# Mutations in a nanobody designed against a Verrucomicrobiales ATPase

The target was an ATPase from a Verrucomicrobiales bacterium.

Target sequence: MKPIVMELELPVPRERVWQAITEPTQMREWYFGEMDDFRAEVGFETCFVVTCEGREFPHVWQVTEVVHEMRLAYGWRYEGFTGDSVVTWDLADAGAGTHLKLTHEILKPFPQDDPVFSHESCAGGWHYLLHESLQRYLAK

Starting nanobody, numbered sequentially along the chain: EVQLVESGGGLVQAGGSLRLFCAASGFSISPFFMAWLRQAPGKRREWVALITPSGSTYYADSVKDRFTISRDNAKNTVSLQMNSLKPEDTAIYFCARGVGERIDLWGQGTQVTVSS

The two are predicted to dock like this:
């Protein structure tokens, strides 16, 4: 399965980006408003339900890798759905700003007959979240 | 400006047909799934039809075999052909852009009223 890879330059320091992707109060502003708790600690697990026009998608994440202000990885699956994946955030300095790389790798296919889980839909979702939502949040 | 604009709504008698159109501007619909949703007075907005970037289509049970969603990526439009209309189909119909499990852009909607 081809991974989704997104890269962008953010005009804020790496520490600021790290806080935006690891602090649940910030993550609820740009990422998922439905989020419960989150801690960047290997083994930490969280579950939250995204409801979209009457459909429920219970997200289950489990943190697998943390390198402070440089790398965050977590498993990503949905309760009640087949499939398994890993999302990896990589941060590096880019002058006074930050180079962000997101990788979403599918380990087991999500339901193939549901368009929500298509590669195109997931890639579109990451584009919106990173190039529109996160950038807007950080520009404040 | 990124937007979706619906048209083609109106008043029609039961058993009749209407065709709704959705025009996208400020972005290409090509990489997105596109959807039609509807909201009847006093009810929650409900999913009606959906079409993937590759052209696969999905329908709510209540409209299956009566409605047909299609997309024209070259014209940047989505349409909904509605046949055998029933009074229960009366609603404001919204075109929507979808990413993952999210609907992140809606139009203003177009009213469809089906009289008995």
């Amino acid at each position: 399965m081809k991974p989704i890879v997104m890269e962008l330059e953010l005009p804020v320091p790496r520490e600021r980006v790290w806080q935006a992707i690891t602090e649940p109060t910030q993550m609820r502003e740009w990422y998922f408003g439905e989020m419960d708790d989150f801690r960047a600690e290997v083994g930490f697990e969280t579950c939250f339900v995204v409801t979209c026009e009457g459909r429920e998608f219970p997200h289950v994440w489990q943190v697998t890798e943390v390198v402070h202000e440089m790398r965050l990885a977590y498993g990503w699956r949905y309760e009640g759905f087949t499939g398994d994946s890993v999302v990896t955030w990589d941060l590096a300095d880019a002058g006074a700003g930050t180079h962000l790389k997101l990788t979403h790798e599918i380990l087991k296919p999500f339901p193939q007959d549901d368009p929500v889980f298509s590669h195109e839909s997931c890639a579109g979702g990451w584009h919106y979240l990173l190039h529109e939502s996160l950038q807007r949040y950080l520009a404040k | 400006e990124v937007q979706l604009v619906e048209s083609g709504g109106g008043l029609v008698q039961a058993g009749g047909s209407l065709r709704l159109f959705c025009a996208a501007s400020g972005f290409s619909i090509s990489p997105f799934f596109m959807a039609w949703l509807r909201q009847a007075p006093g009810k929650r907005r409900e999913w009606v039809a959906l079409i993937t970037p590759s052209g696969s289509t999905y329908y709510a049970d209540s409209v299956k075999d009566r409605f047909t969603i299609s997309r024209d990526n070259a014209k940047n439009t989505v349409s909904l052909q509605m046949n055998s209309l029933k009074p229960e189909d009366t609603a404001i119909y919204f075109c929507a852009r979808g990413v993952g499990e999210r609907i992140d852009l809606w139009g203003q909607g177009t009213q469809v009223t089906v009289s008995s």

All structures, and every gain or loss of binding, were computed rather than measured.

## P53→K and Y58→F

The first variant combined P53→K and Y58→F in the nanobody's CDR2, and its predicted affinity was lower than that of the starting design. Originally, P53 had rested against target E120, and Y58 against target P115. The variant could not be placed reliably on the target, so its contacts and the share due to each mutation were unknown. The starting design remained the template.

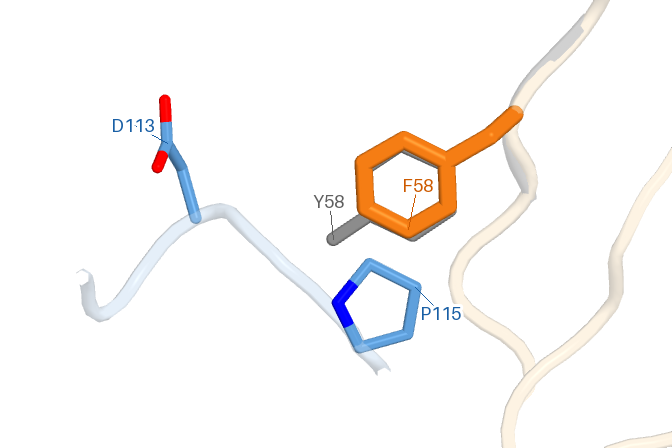
Y58→F near target D113 and P115, with the variant overlaid on the template's pose, the old side chain in gray, the new one in orange and target residues in blue. Each close-up shows one of several predicted models, with close polar atoms joined by dashes; the discussion ignores those that don't recur across predictions.

## S56→R and D104→N

Predicted affinity was higher with S56→R in CDR2 and D104→N in CDR3, and this variant became the template. Binder S56 had made no stable contact, and the arginine only grazed target S118 and E120. Binder N104 lay against target Y128, which the aspartate had merely brushed. A neutral amide may be easier than a carboxylate to seat beside an aromatic ring, although the mutations were not separated.

Elsewhere, binder F32 met target G124, framework R45 formed a salt bridge with target E53, and the backbone of binder S54 hydrogen-bonded to target E120. Binder V99 lost its packing against target G124 and G125.

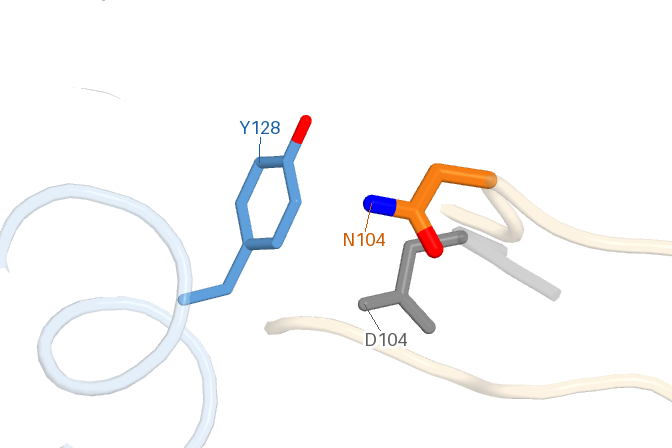
D104→N beside target Y128.

## T52→V and E101→M

Introducing T52→V in CDR2 and E101→M in CDR3 gave a much lower predicted affinity. In the template, T52 touched and hydrogen-bonded to target E120, while E101 lay against target V50 and F57 and hydrogen-bonded to target H59 and Y78. Valine and methionine roughly preserve size but remove the polar groups behind those bonds. Either loss might explain why no dependable binding mode emerged, and neither mutation was kept.

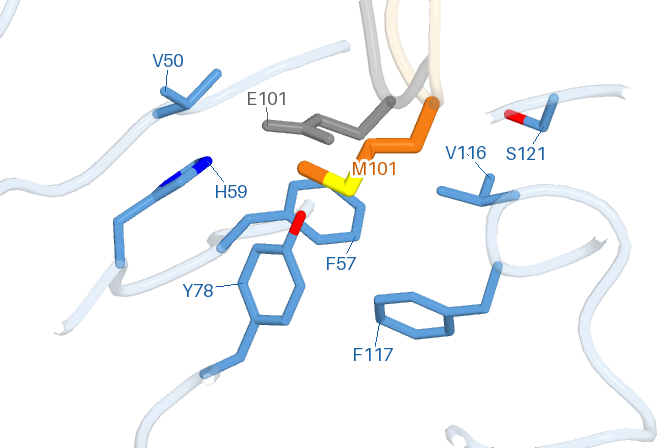
E101→M overlaid on the template's pose, among target residues including V50, F57, H59 and Y78.

## F33→S and T52→A

The variant carrying F33→S in CDR1 and T52→A in CDR2 had a much higher predicted affinity and replaced the template. Binder F33 had leaned on target S121, whereas the serine had no lasting partner. Binder A52 still touched target E120, but without the threonine's hydrogen bond. These lost contacts did not explain the gain. Smaller side chains may have relieved crowding near the target helix bearing E120 and S121, but the benefit could not be assigned to either position.

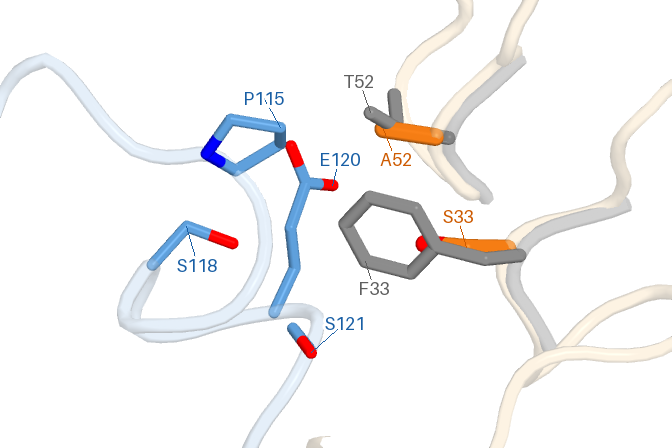
T52→A and F33→S with target P115, S118, E120 and S121.

## E101→F and R102→A

With the adjacent CDR3 mutations E101→F and R102→A, predicted affinity was far lower, and the template was retained. Binder E101 had hydrogen-bonded to target H59 and Y78, and binder R102 had formed a salt bridge with target E34 while touching V50. The new side chains could supply none of these polar interactions, and the variant's position on the target was uncertain. Hydrophobic replacements of E101 had now fared poorly twice, suggesting a need for its carboxylate, although each came with a second mutation.

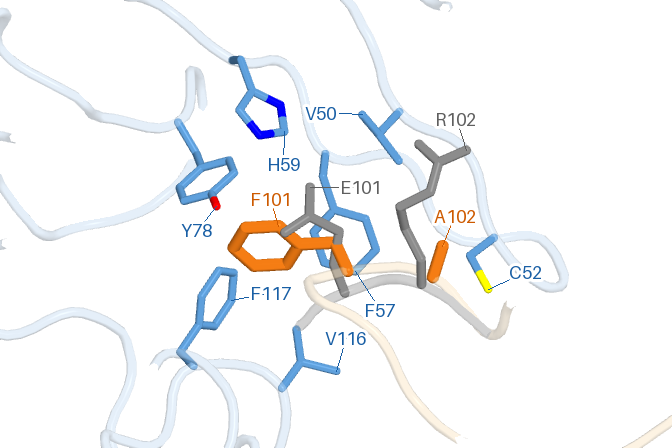
E101→F and R102→A superimposed on the template's pose, near target V50, C52, F57, H59 and Y78.

## V99→Y and G100→P

V99→Y together with G100→P in CDR3 left predicted affinity much lower, and both were discarded. In the template, V99 sat against target Y128 and the backbone of G100 hydrogen-bonded to target S121. Proline lacks an amide hydrogen and restricts the backbone, while tyrosine needs much more room than valine. Either could have disturbed the loop, but the modelled complex was too uncertain to show how.

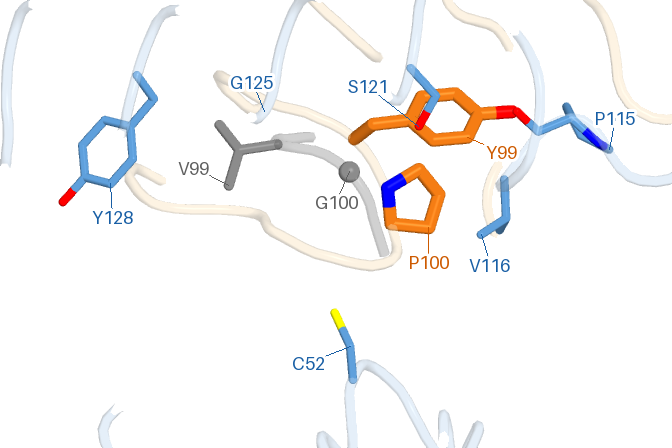
V99→Y and G100→P with target residues including V116, S121, G125 and Y128.

## S54→D and V99→T

A lower predicted affinity followed from S54→D in CDR2 and V99→T in CDR3, so the template stood. Binder S54 had hydrogen-bonded to target E120 through its backbone and side chain. The aspartate touched E120 without those bonds and brought like charges together, a plausible source of the loss. Binder T99 preserved the valine's contact with target Y128, though with a more polar surface.

Binder A52 also lost contact with target E120. A new main-chain hydrogen bond between binder G100 and target S121, and added packing of binder E101 against target H59, evidently did not compensate.

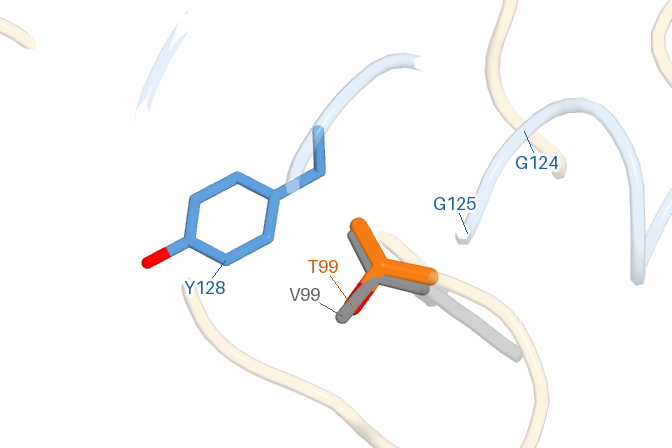
V99→T beside target G124, G125 and Y128.

## P53→N and I103→D

Pairing P53→N in CDR2 with I103→D in CDR3 made predicted affinity far lower, and the pair was dropped. Binder P53 had contacted target E120, and binder I103 had covered target C52. No trustworthy arrangement was obtained for the variant. Placing a charge at a nonpolar contact could have been costly, as could losing the rigidity that proline lends to CDR2.

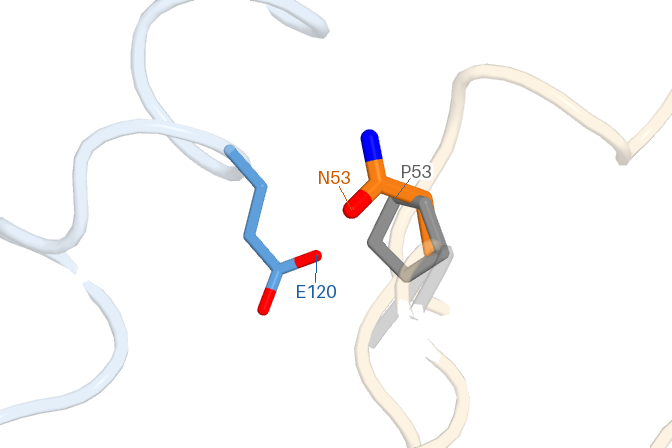
P53→N near target E120, with the variant laid over the template's pose.

## A52→T and N104→D

The mutations A52→T and N104→D restored two starting residues and gave a much lower predicted affinity. Binder T52 regained its hydrogen bond to target E120, and D104, like the asparagine, lay against target Y128. Binder S33 also gained a hydrogen bond to target S121, and binder L50 settled against target P115.

The contacts therefore did not account for the decline. The result agreed with the earlier gains in variants containing A52 and N104, without showing which mattered more. Both stayed in the template.

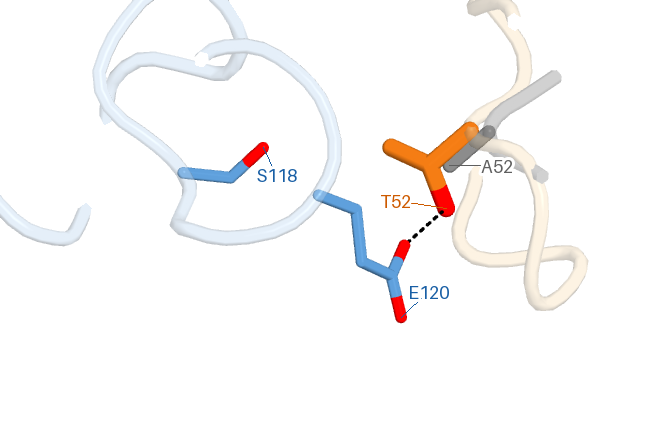
A52→T beside target S118 and E120.

## L50→H and I103→L

Predicted affinity was lower for the variant with L50→H in CDR2 and I103→L in CDR3, which was not carried forward. Binder H50 made fuller contact with target P115 than the leucine had, and L103 took over the isoleucine's contact with target C52. No lost interaction explained the result. Partial burial of a polar histidine, or a poorer fit from leucine's different branching, may have contributed.

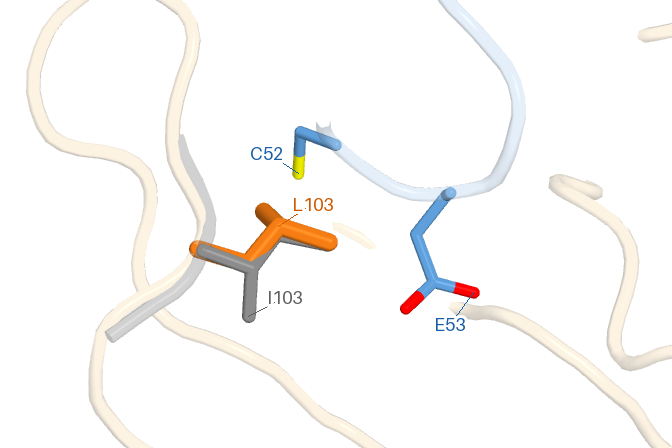
I103→L next to target C52 and E53.

## Y58→F and N104→D

When Y58→F was combined with N104→D, predicted affinity was far lower and the template was left unchanged. Binder Y58 had rested on target P115 and N104 on target Y128, but the contacts of their replacements could not be established. One mutation removed a hydroxyl and the other added a negative charge. Each had already appeared in an unfavorable pair, which cast doubt on both without isolating either.

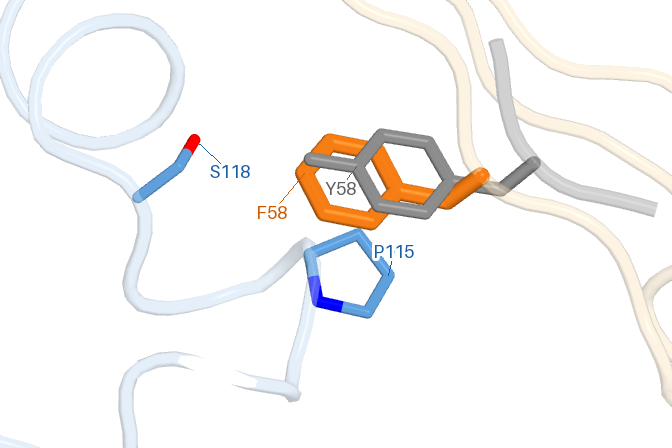
Y58→F with target P115 and S118.

## F32→Y and P53→V

The combination of F32→Y in CDR1 and P53→V in CDR2 had a much lower predicted affinity and was set aside. Binder F32 had lain across target G124, H127 and Y128. The tyrosine kept G124 and Y128, lost H127 and added a hydrogen bond to target E132. Binder V53 touched target E120, as the proline had. Such modest contact changes did not readily explain a large loss, which may instead have reflected proline's role in shaping CDR2.

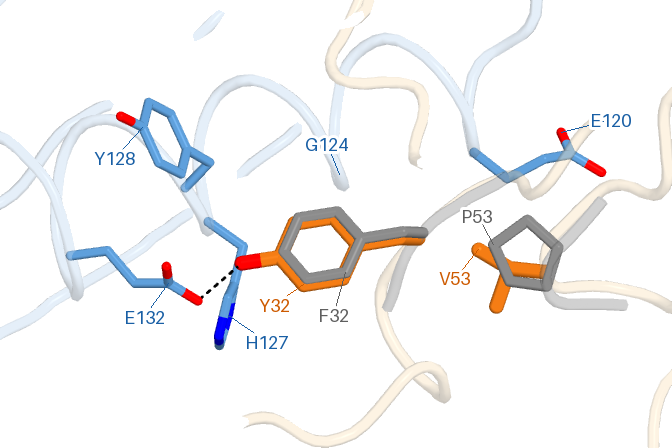
F32→Y and P53→V with target E120, G124, H127, Y128 and E132.

## Y58→L and G100→S

Y58→L in CDR2 and G100→S in CDR3 yielded a far lower predicted affinity, and neither was adopted. Binder L58 maintained contact with target P115. Binder S100, however, lost the glycine's backbone hydrogen bond to target S121 and only skimmed V116, S121 and G125. As with the proline variant, this suggested little tolerance for a side chain at position 100, although Y58→L may have shared the cost.

The surrounding contacts also shifted. Binder F32 left target H127, while A52 and the S54 backbone disengaged from target E120. New contacts joined binder S33 to target S121, L50 to target P115, and R56 to the backbone of target Q112.

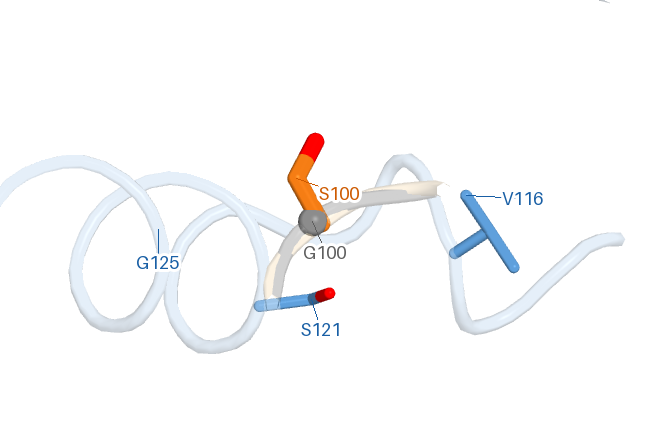
G100→S near target V116, S121 and G125.

## S54→Y and V99→N

Predicted affinity was much lower after S54→Y in CDR2 and V99→N in CDR3, so the template was kept. The small binder S54 had hydrogen-bonded to target E120, and V99 had offered a nonpolar surface to target Y128. The variant had no well-defined placement. A bulky ring at position 54 or a polar amide at 99 may have spoiled the local fit, in line with the other unfavorable variants at these sites.

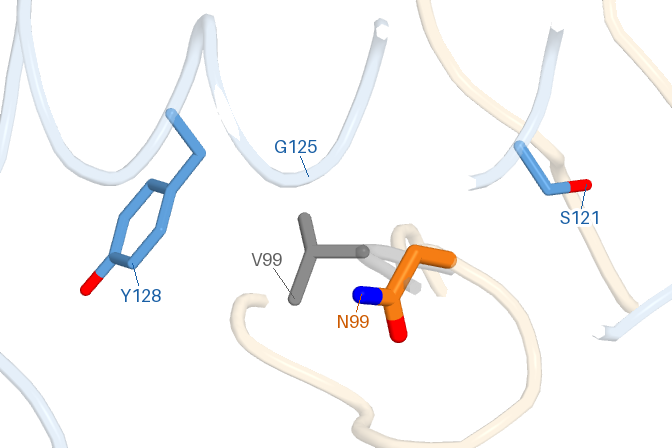
V99→N with target S121, G125 and Y128.

## F32→Y and S33→F

With F32→Y and S33→F in CDR1, predicted affinity was higher, and the variant became the template. Binder Y32 retained the contacts with target G124, H127 and Y128 and added a hydrogen bond to target E132. Where S33 had lacked a stable partner, F33 spread over target P115, E120 and S121. Binder L50 gained packing against target P115, R97 met target Y128, and G100 formed a main-chain hydrogen bond with target S121, while A52 lost contact with target E120.

Broader aromatic coverage of the helix probably helped, although neither mutation was tested alone. The result also suggested that P53→V had driven the earlier loss alongside F32→Y, and that T52→A had driven the earlier gain alongside F33→S.

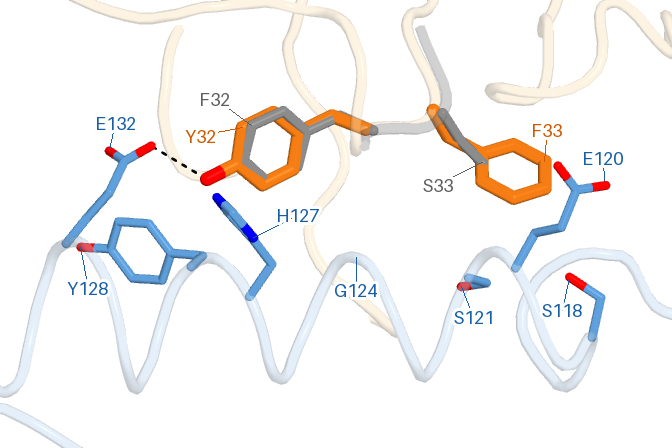
F32→Y and S33→F with target S118, E120, S121, G124, H127, Y128 and E132.

## The design with F32→Y, T52→A, S56→R and D104→N

This last template was the best design overall, with position 33 back at its original phenylalanine. Its predicted affinity was much higher than that of the starting nanobody, and its interface was modelled with confidence.

Final sequence: EVQLVESGGGLVQAGGSLRLFCAASGFSISPYFMAWLRQAPGKRREWVALIAPSGRTYYADSVKDRFTISRDNAKNTVSLQMNSLKPEDTAIYFCARGVGERINLWGQGTQVTVSS

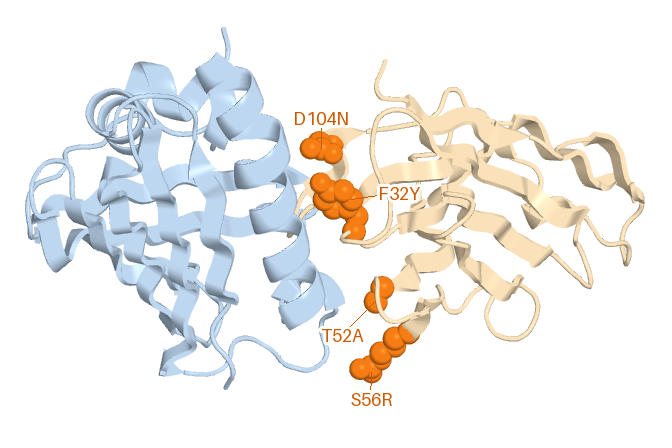
The whole final complex, with the target in pale blue, the nanobody in pale orange and side chains that differ from the start as orange spheres.

## What the predictions favored

Because mutations came in pairs, preferences at single positions remained inferences. Along the target's helical surface from E120 to E132, the predictions favored aromatic residues at binder positions 32 and 33, a compact nonpolar V99 and a neutral N104 against target Y128, with binder R97 pairing with target E132. Near target E120, they favored a small A52, a rigid P53 and a small hydrogen-bonding S54. Binder L50 and Y58 covered target P115, while R56 had no clear contact role.

In CDR3, the preferred design kept G100 for backbone bonding to target S121, E101 for hydrogen bonds to target H59 and Y78, R102 opposite target E34, and a hydrophobic I103 on target C52. Framework L37, R45 and W106 engaged target E53.

The predictions disfavored variants with acidic residues at binder positions 54, 103 or 104, hydrophobic replacements of E101, or substitutions of P53, V99 or G100. Added contacts alone were no assurance of higher predicted affinity, which appeared to depend on matching charge and preserving loop shape as well.